Fitting a nanobody to an insect Mcm7-like protein

How does a binder grip a surface that mixes positive charges, small greasy patches and exposed backbone? Arginine and lysine invite acidic partners, while backbone needs precisely placed hydrogen bonds. This is the problem posed by DNA replication licensing factor Mcm7-like isoform X1, from Neoptera. Every structure and outcome here is computed, with no experiment behind it.

Target sequence: MSKASLATSQPTVRGQTVFDRIFNTIQQFAGTNKVVKLAEVREQCASKGFGPDLIEECIESYEELNVWQVNQARTTLTFV

Starting nanobody: EVQLVESGGGLVQAGGSLRLSCVASGILTEDDVMAWYRQPPGNERDWVATIYGDRIEYADSVKGRFTVSRDNAKNTLYLQMNSLEPEDTATYYCWDVDYEIWGQGTLVTVSS

Predicted starting complex, target first:
Amino acid sequence: MSKASLATSQPTVRGQTVFDRIFNTIQQFAGTNKVVKLAEVREQCASKGFGPDLIEECIESYEELNVWQVNQARTTLTFV
Amino acid sequence: EVQLVESGGGLVQAGGSLRLSCVASGILTEDDVMAWYRQPPGNERDWVATIYGDRIEYADSVKGRFTVSRDNAKNTLYLQMNSLEPEDTATYYCWDVDYEIWGQGTLVTVSS
Repeated sequence: MSKASLATSQPTVRGQTVFDRIFNTIQQFAGTNKVVKLAEVREQCASKGFGPDLIEECIESYEELNVWQVNQARTTLTFV
Repeated sequence: EVQLVESGGGLVQAGGSLRLSCVASGILTEDDVMAWYRQPPGNERDWVATIYGDRIEYADSVKGRFTVSRDNAKNTLYLQMNSLEPEDTATYYCWDVDYEIWGQGTLVTVSS
């Protein structure tokens, strides 16, 4: 089934990569805040049912892409 | 619209095994993120396992005893539970992460 150019909000969510789905969860949690506590990010994603290793891989992957930065103590996430 | 129906619960002696099923009314694919949760009597729901494609993650309390599998031809997610302990007594729920949909639950009672 192709998902190209769908206008509906709900079916297109399942067509995204799992990292995009975790990213959307983090972005919705952060709202307008540019700085969030990493412990709360993990908790929010875990409460959605994502596994802990997948959550960490997403955080690290987007950190490598400079989408956000994580401090040296690994306690805060800052959107770039 | 997706609906989830769990089955396979029952009464079992400690050390026994059960296999739970979660049948989806829609088509399941490798892209679906699905999870099992359980709710012990009088407690909150606890995460048990999550499956995404070939990737399965388990809670520490069930590793080595529980196995998740998916049969996409039957739109069914399974939870094989071995070496059951009284502490595994709970209502077990299937959960679709993306649609945020629970099944009705199936009760597992493990007696000593």

Numbering runs sequentially along each chain, without an antibody scheme. The target offers R14 on a loop, V18 and R21 on a helix, and a turn around F50 between helical K48 and P52. All mutations are in the binder. Each design is built on and compared with the reference, the best so far.

1. What does V33S+T50R do? Result: It is predicted to weaken binding greatly. No reliable complex emerges. Binder V33 rests on target F50 in the reference, and binder T50 hydrogen-bonds to the target's G49 backbone. Serine offers less nonpolar surface, and arginine may be too long for that close approach.

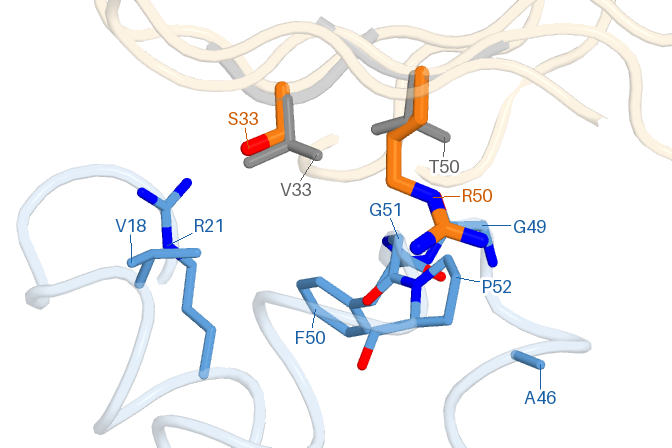
T50R and V33S on the reference pose near target G49 and F50, with old side chains gray, new ones orange and target residues blue. Each close-up shows one of several predicted models, with close polar atoms joined by dashes; some don't hold up in repeat predictions, and the text doesn't count them.

2. How does D32E+Y52L+E57D fare? Result: It ranks far worse. The binding mode becomes uncertain. In the reference, binder D32 pairs with target R14, binder Y52 covers target V18, and binder E57 hydrogen-bonds to the backbone of target D53 and L54. Both acids keep their charge, so altered reach may matter.

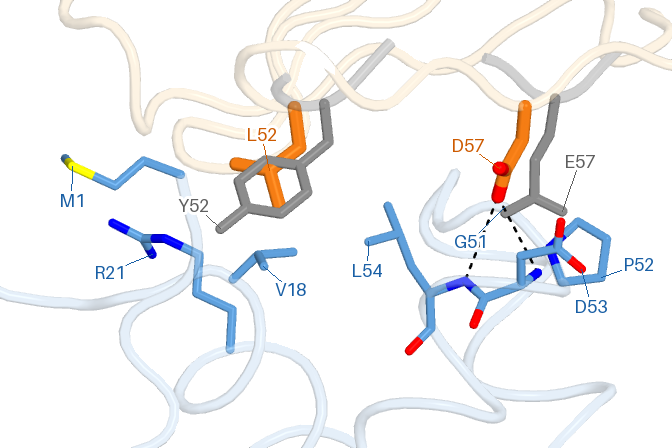
E57D and Y52L near target V18, D53 and L54.

3. What about D31L+V33T, both in CDR1? Result: The prediction is about level, and the reference stays. Leucine gives up D31's bonds to target R21 and only grazes target R14. Threonine, shaped like valine, meets target V13 instead of F50. Binder D32 loses its salt bridge, but new hydrogen bonds to the target's R14 and A46 backbone may compensate.

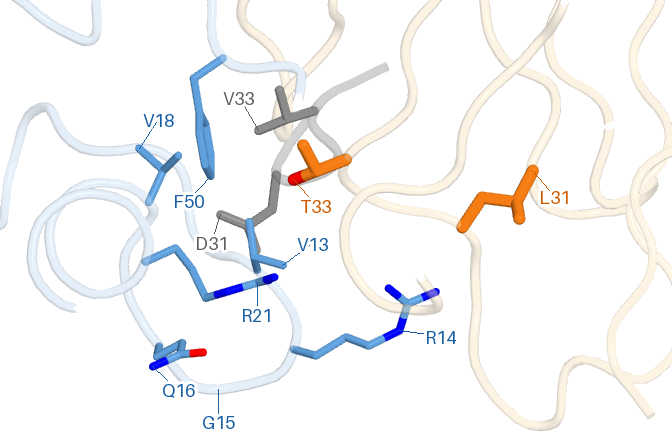
V33T and D31L near target V13, R14, R21 and F50.

4. Where does Y52K+V97L+D98M land? Result: Far behind in the prediction. With no dependable pose, we can only infer why. Methionine cannot reproduce binder D98's salt bridge to target R21, leucine may crowd the turn around target F50, and lysine brings charge beside nonpolar target V18.

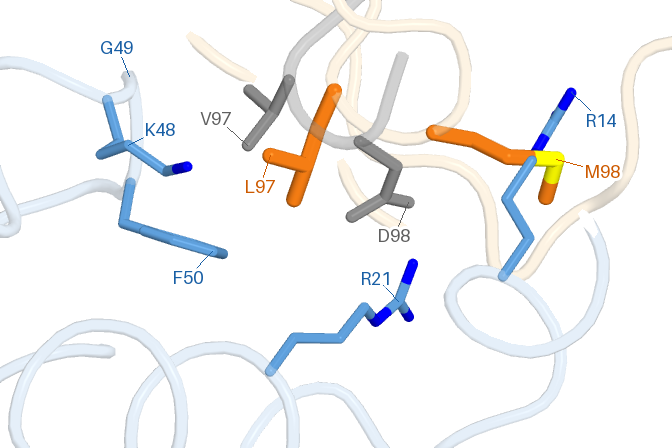
V97L and D98M on the reference pose near target R14, R21 and F50.

5. And V33I+Y52R? Result: The calculation strongly disfavors it. The model cannot place this binder confidently. Isoleucine adds just one carbon against target F50, while arginine replaces the ring on target V18 with a long cation. Either could be responsible.

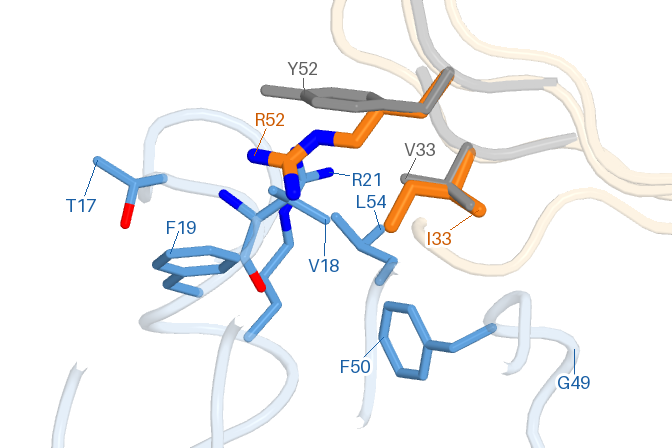
V33I and Y52R on the reference pose near target V18 and F50.

6. What follows from T50P+Y52V+W95F? Result: It ranks much worse. No clear docking remains. Proline and phenylalanine lack the side-chain donors that binder T50 and W95 offer the backbone of target G49 and K48, while valine shrinks the group facing target V18.

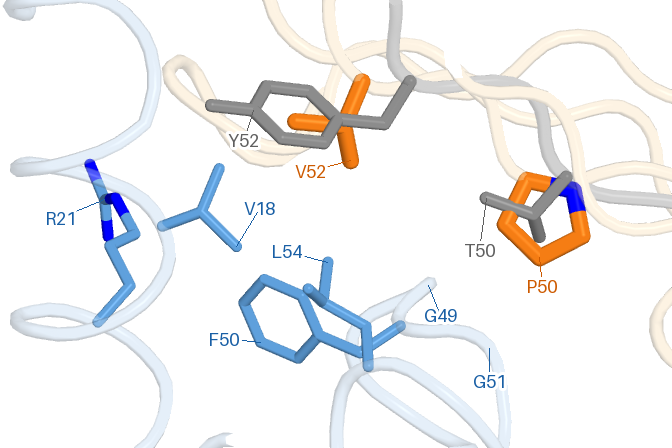
T50P and Y52V near target V18, G49 and F50.

7. How does D31Y+V33L+E57H compare? Result: Predicted binding weakens sharply. The pose is unresolved. The binder loses the acids facing target R21 and the target's D53–L54 backbone, and enlarges its contact residue for target F50. Relieving the repulsion between binder E57 and target D53 is apparently not enough.

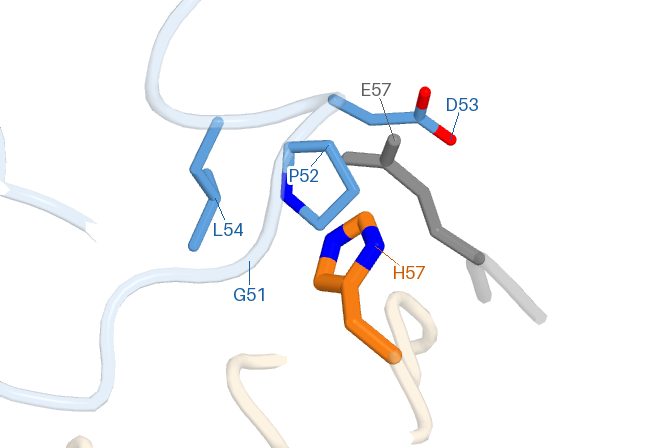
E57H near target G51, P52, D53 and L54.

8. What happens with T29Y+E30D+Y99N? Result: It comes out ahead in the prediction and becomes the reference. Previously unengaged, binder position 29 now packs against target R14, while positions 98 and 99 stop doing so. D30, like E30, has no stable contact. An aromatic ring suits arginine's flat charged group, and CDR1 may present it better than CDR3.

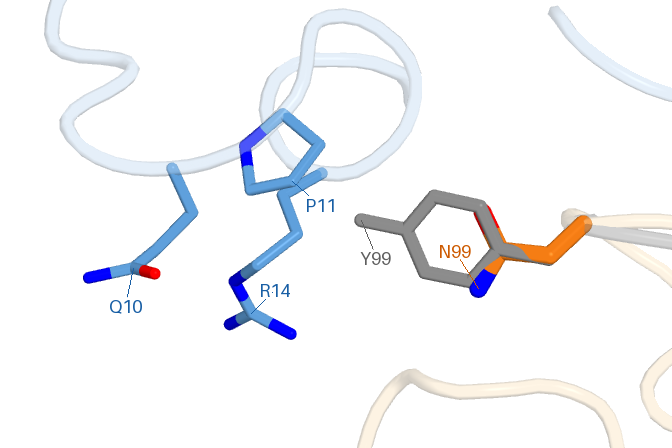
Y99N near target Q10, P11 and R14.

9. What does Y29T+V33Q bring? Result: The calculation disfavors it heavily. No trustworthy complex forms. Threonine removes the ring from target R14, and glutamine puts a polar amide against target F50. The starting design docks with T29, so suspicion falls more on glutamine.

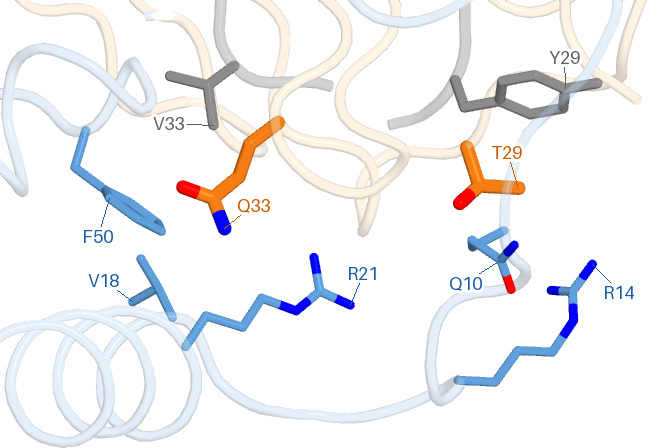
V33Q and Y29T near target R14, R21 and F50.

10. What of L28I+G53L+R55H? Result: It is predicted to strengthen binding, and is carried forward. Binder H55 packs on target L54, giving up arginine's salt bridge to target E57, while binder I28 and L53 make no lasting contact. Elsewhere, binder Y29 gains target V13, binder D31 switches from target R14 to R21, and binder D98 trades target V13 for R14. The gain may be indirect, through loop shape.

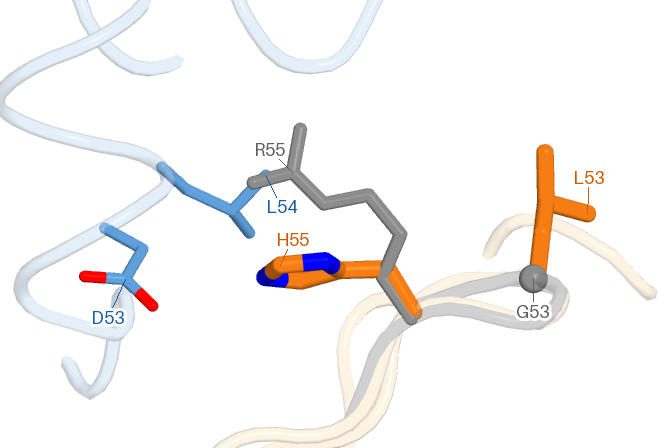
R55H and G53L near target D53 and L54, with the earlier binder overlaid on this design's pose.

11. How does Y29I+D32S+D98L do? Result: It falls far behind in the prediction. The binder shifts. Its I29 and S32 disengage, and L98 lies against target R21 and F50. Salt bridges from binder positions 31, 32 and 98 to target R14 and R21 all vanish, and the added packing apparently cannot replace them.

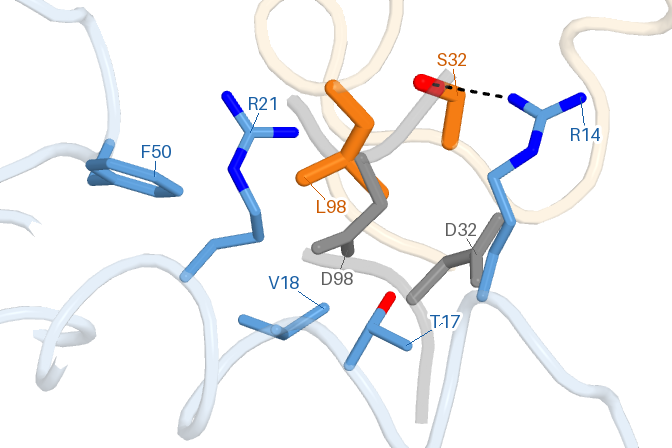
D98L and D32S near target R14, R21 and F50.

12. What comes of V33S+E57K+D96E? Result: It ranks far worse. Docking is uncertain. Lysine might complement target D53, but cannot accept backbone hydrogen bonds as binder E57 does. Serine also reduces the surface offered to target F50, while binder D96 has no steady contact to lose.

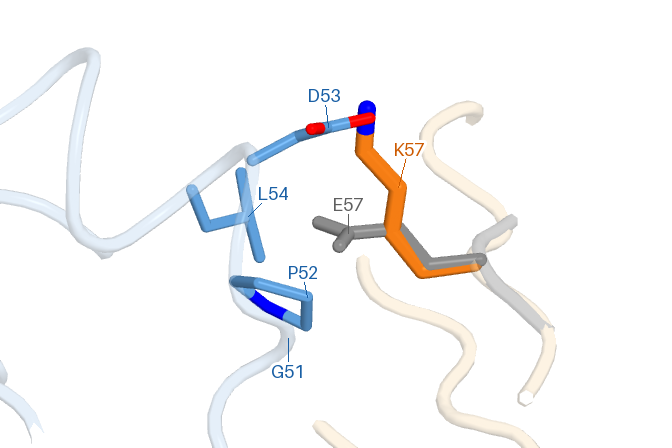
E57K on the reference pose near target D53 and L54.

13. What does Y52S+D54E do in CDR2? Result: The calculation favors it, making it the reference. Binder S52 still touches target V18. Binder E54, unlike the unengaged aspartate, packs on target T17 and V18 and hydrogen-bonds to V18's backbone. Binder D31 gains a bond to the target's G15 backbone, though binder E57 leaves target P52. Serine may make room for the longer acid, but neither is tested alone.

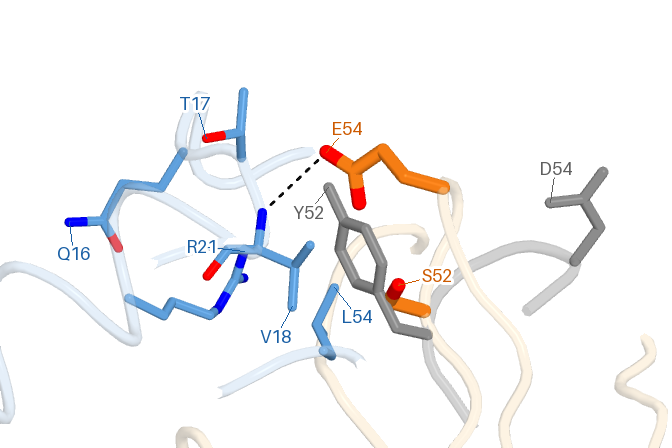
Y52S and D54E near target T17, V18 and R21.

14. Where does I28L+E57Y+V97E stand? Result: It is predicted to weaken binding greatly. No convincing pose is found. Binder position 28 is out of contact in the reference, so the likelier causes are losing the carboxylate at the target's D53–L54 backbone and placing charge against target F50.

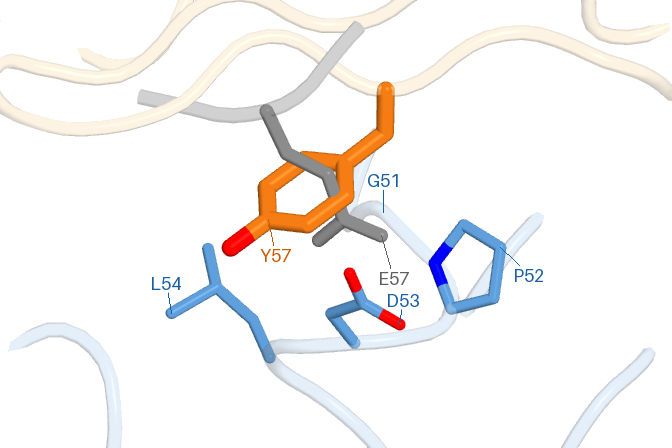
E57Y near target G51, D53 and L54.

15. And I27F+D32N+T50R? Result: It comes out far behind in the prediction. The complex is poorly defined. Asparagine neutralizes a partner of target R14, and arginine again replaces the compact donor to target G49. Binder I27 has no regular contact, leaving phenylalanine's effect unclear.

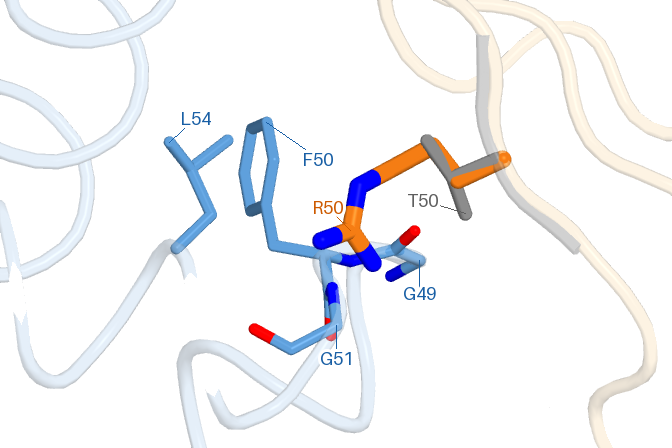
T50R on the reference pose near target G49 and F50.

16. How does Y29S+D31E+V33I fare? Result: It ranks much worse. The model settles on no pose. Serine removes the ring spanning target P11 to R14, glutamate may overshoot binder D31's bonds to target R14, G15 and R21, and isoleucine may crowd target F50.

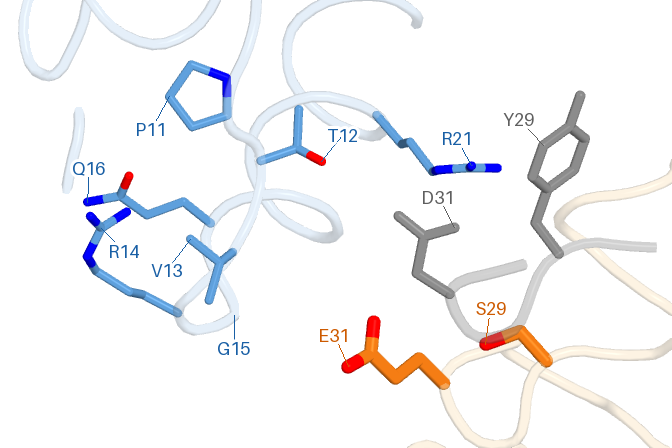
D31E and Y29S near target P11, V13, R14, G15 and R21.

Design 13 is the overall best, ranking far above the start with a confidently predicted interface. It carries L28I+T29Y+E30D+Y52S+G53L+D54E+R55H+Y99N. In this model, binder D30 also bonds backbone to backbone with target T12, and binder N99 hydrogen-bonds to target R14.

Final nanobody: EVQLVESGGGLVQAGGSLRLSCVASGIIYDDDVMAWYRQPPGNERDWVATISLEHIEYADSVKGRFTVSRDNAKNTLYLQMNSLEPEDTATYYCWDVDNEIWGQGTLVTVSS

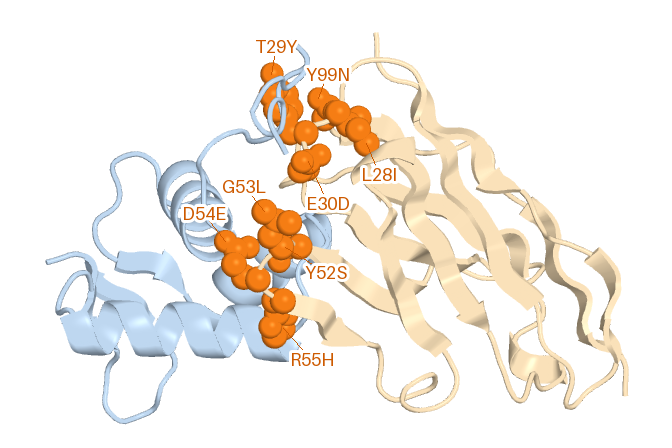
The whole final complex, target pale blue and binder pale orange, with side chains that differ from the start as orange spheres.

What does this target want? The predictions favor binder acids at 32, 98 and 100 facing target R14, R21 and K48, respectively. They favor an aromatic binder Y29 along the target's P11–R14 loop, supported by binder D31, although one design without that acid holds level. Around target F50, they favor compact valines at binder 33 and 97, with binder T50 and W95 donating hydrogen bonds to nearby backbone. In CDR2, they favor small S52 with E54 beside target V18, H55 against target L54, and E57 at the target's D53–L54 backbone despite the neighboring like charge.

They disfavor designs that enlarge binder 33, 50 or 97, replace binder E57, or strip the acids facing both arginines. Because mutations always come in groups, these preferences remain inferences rather than isolated effects.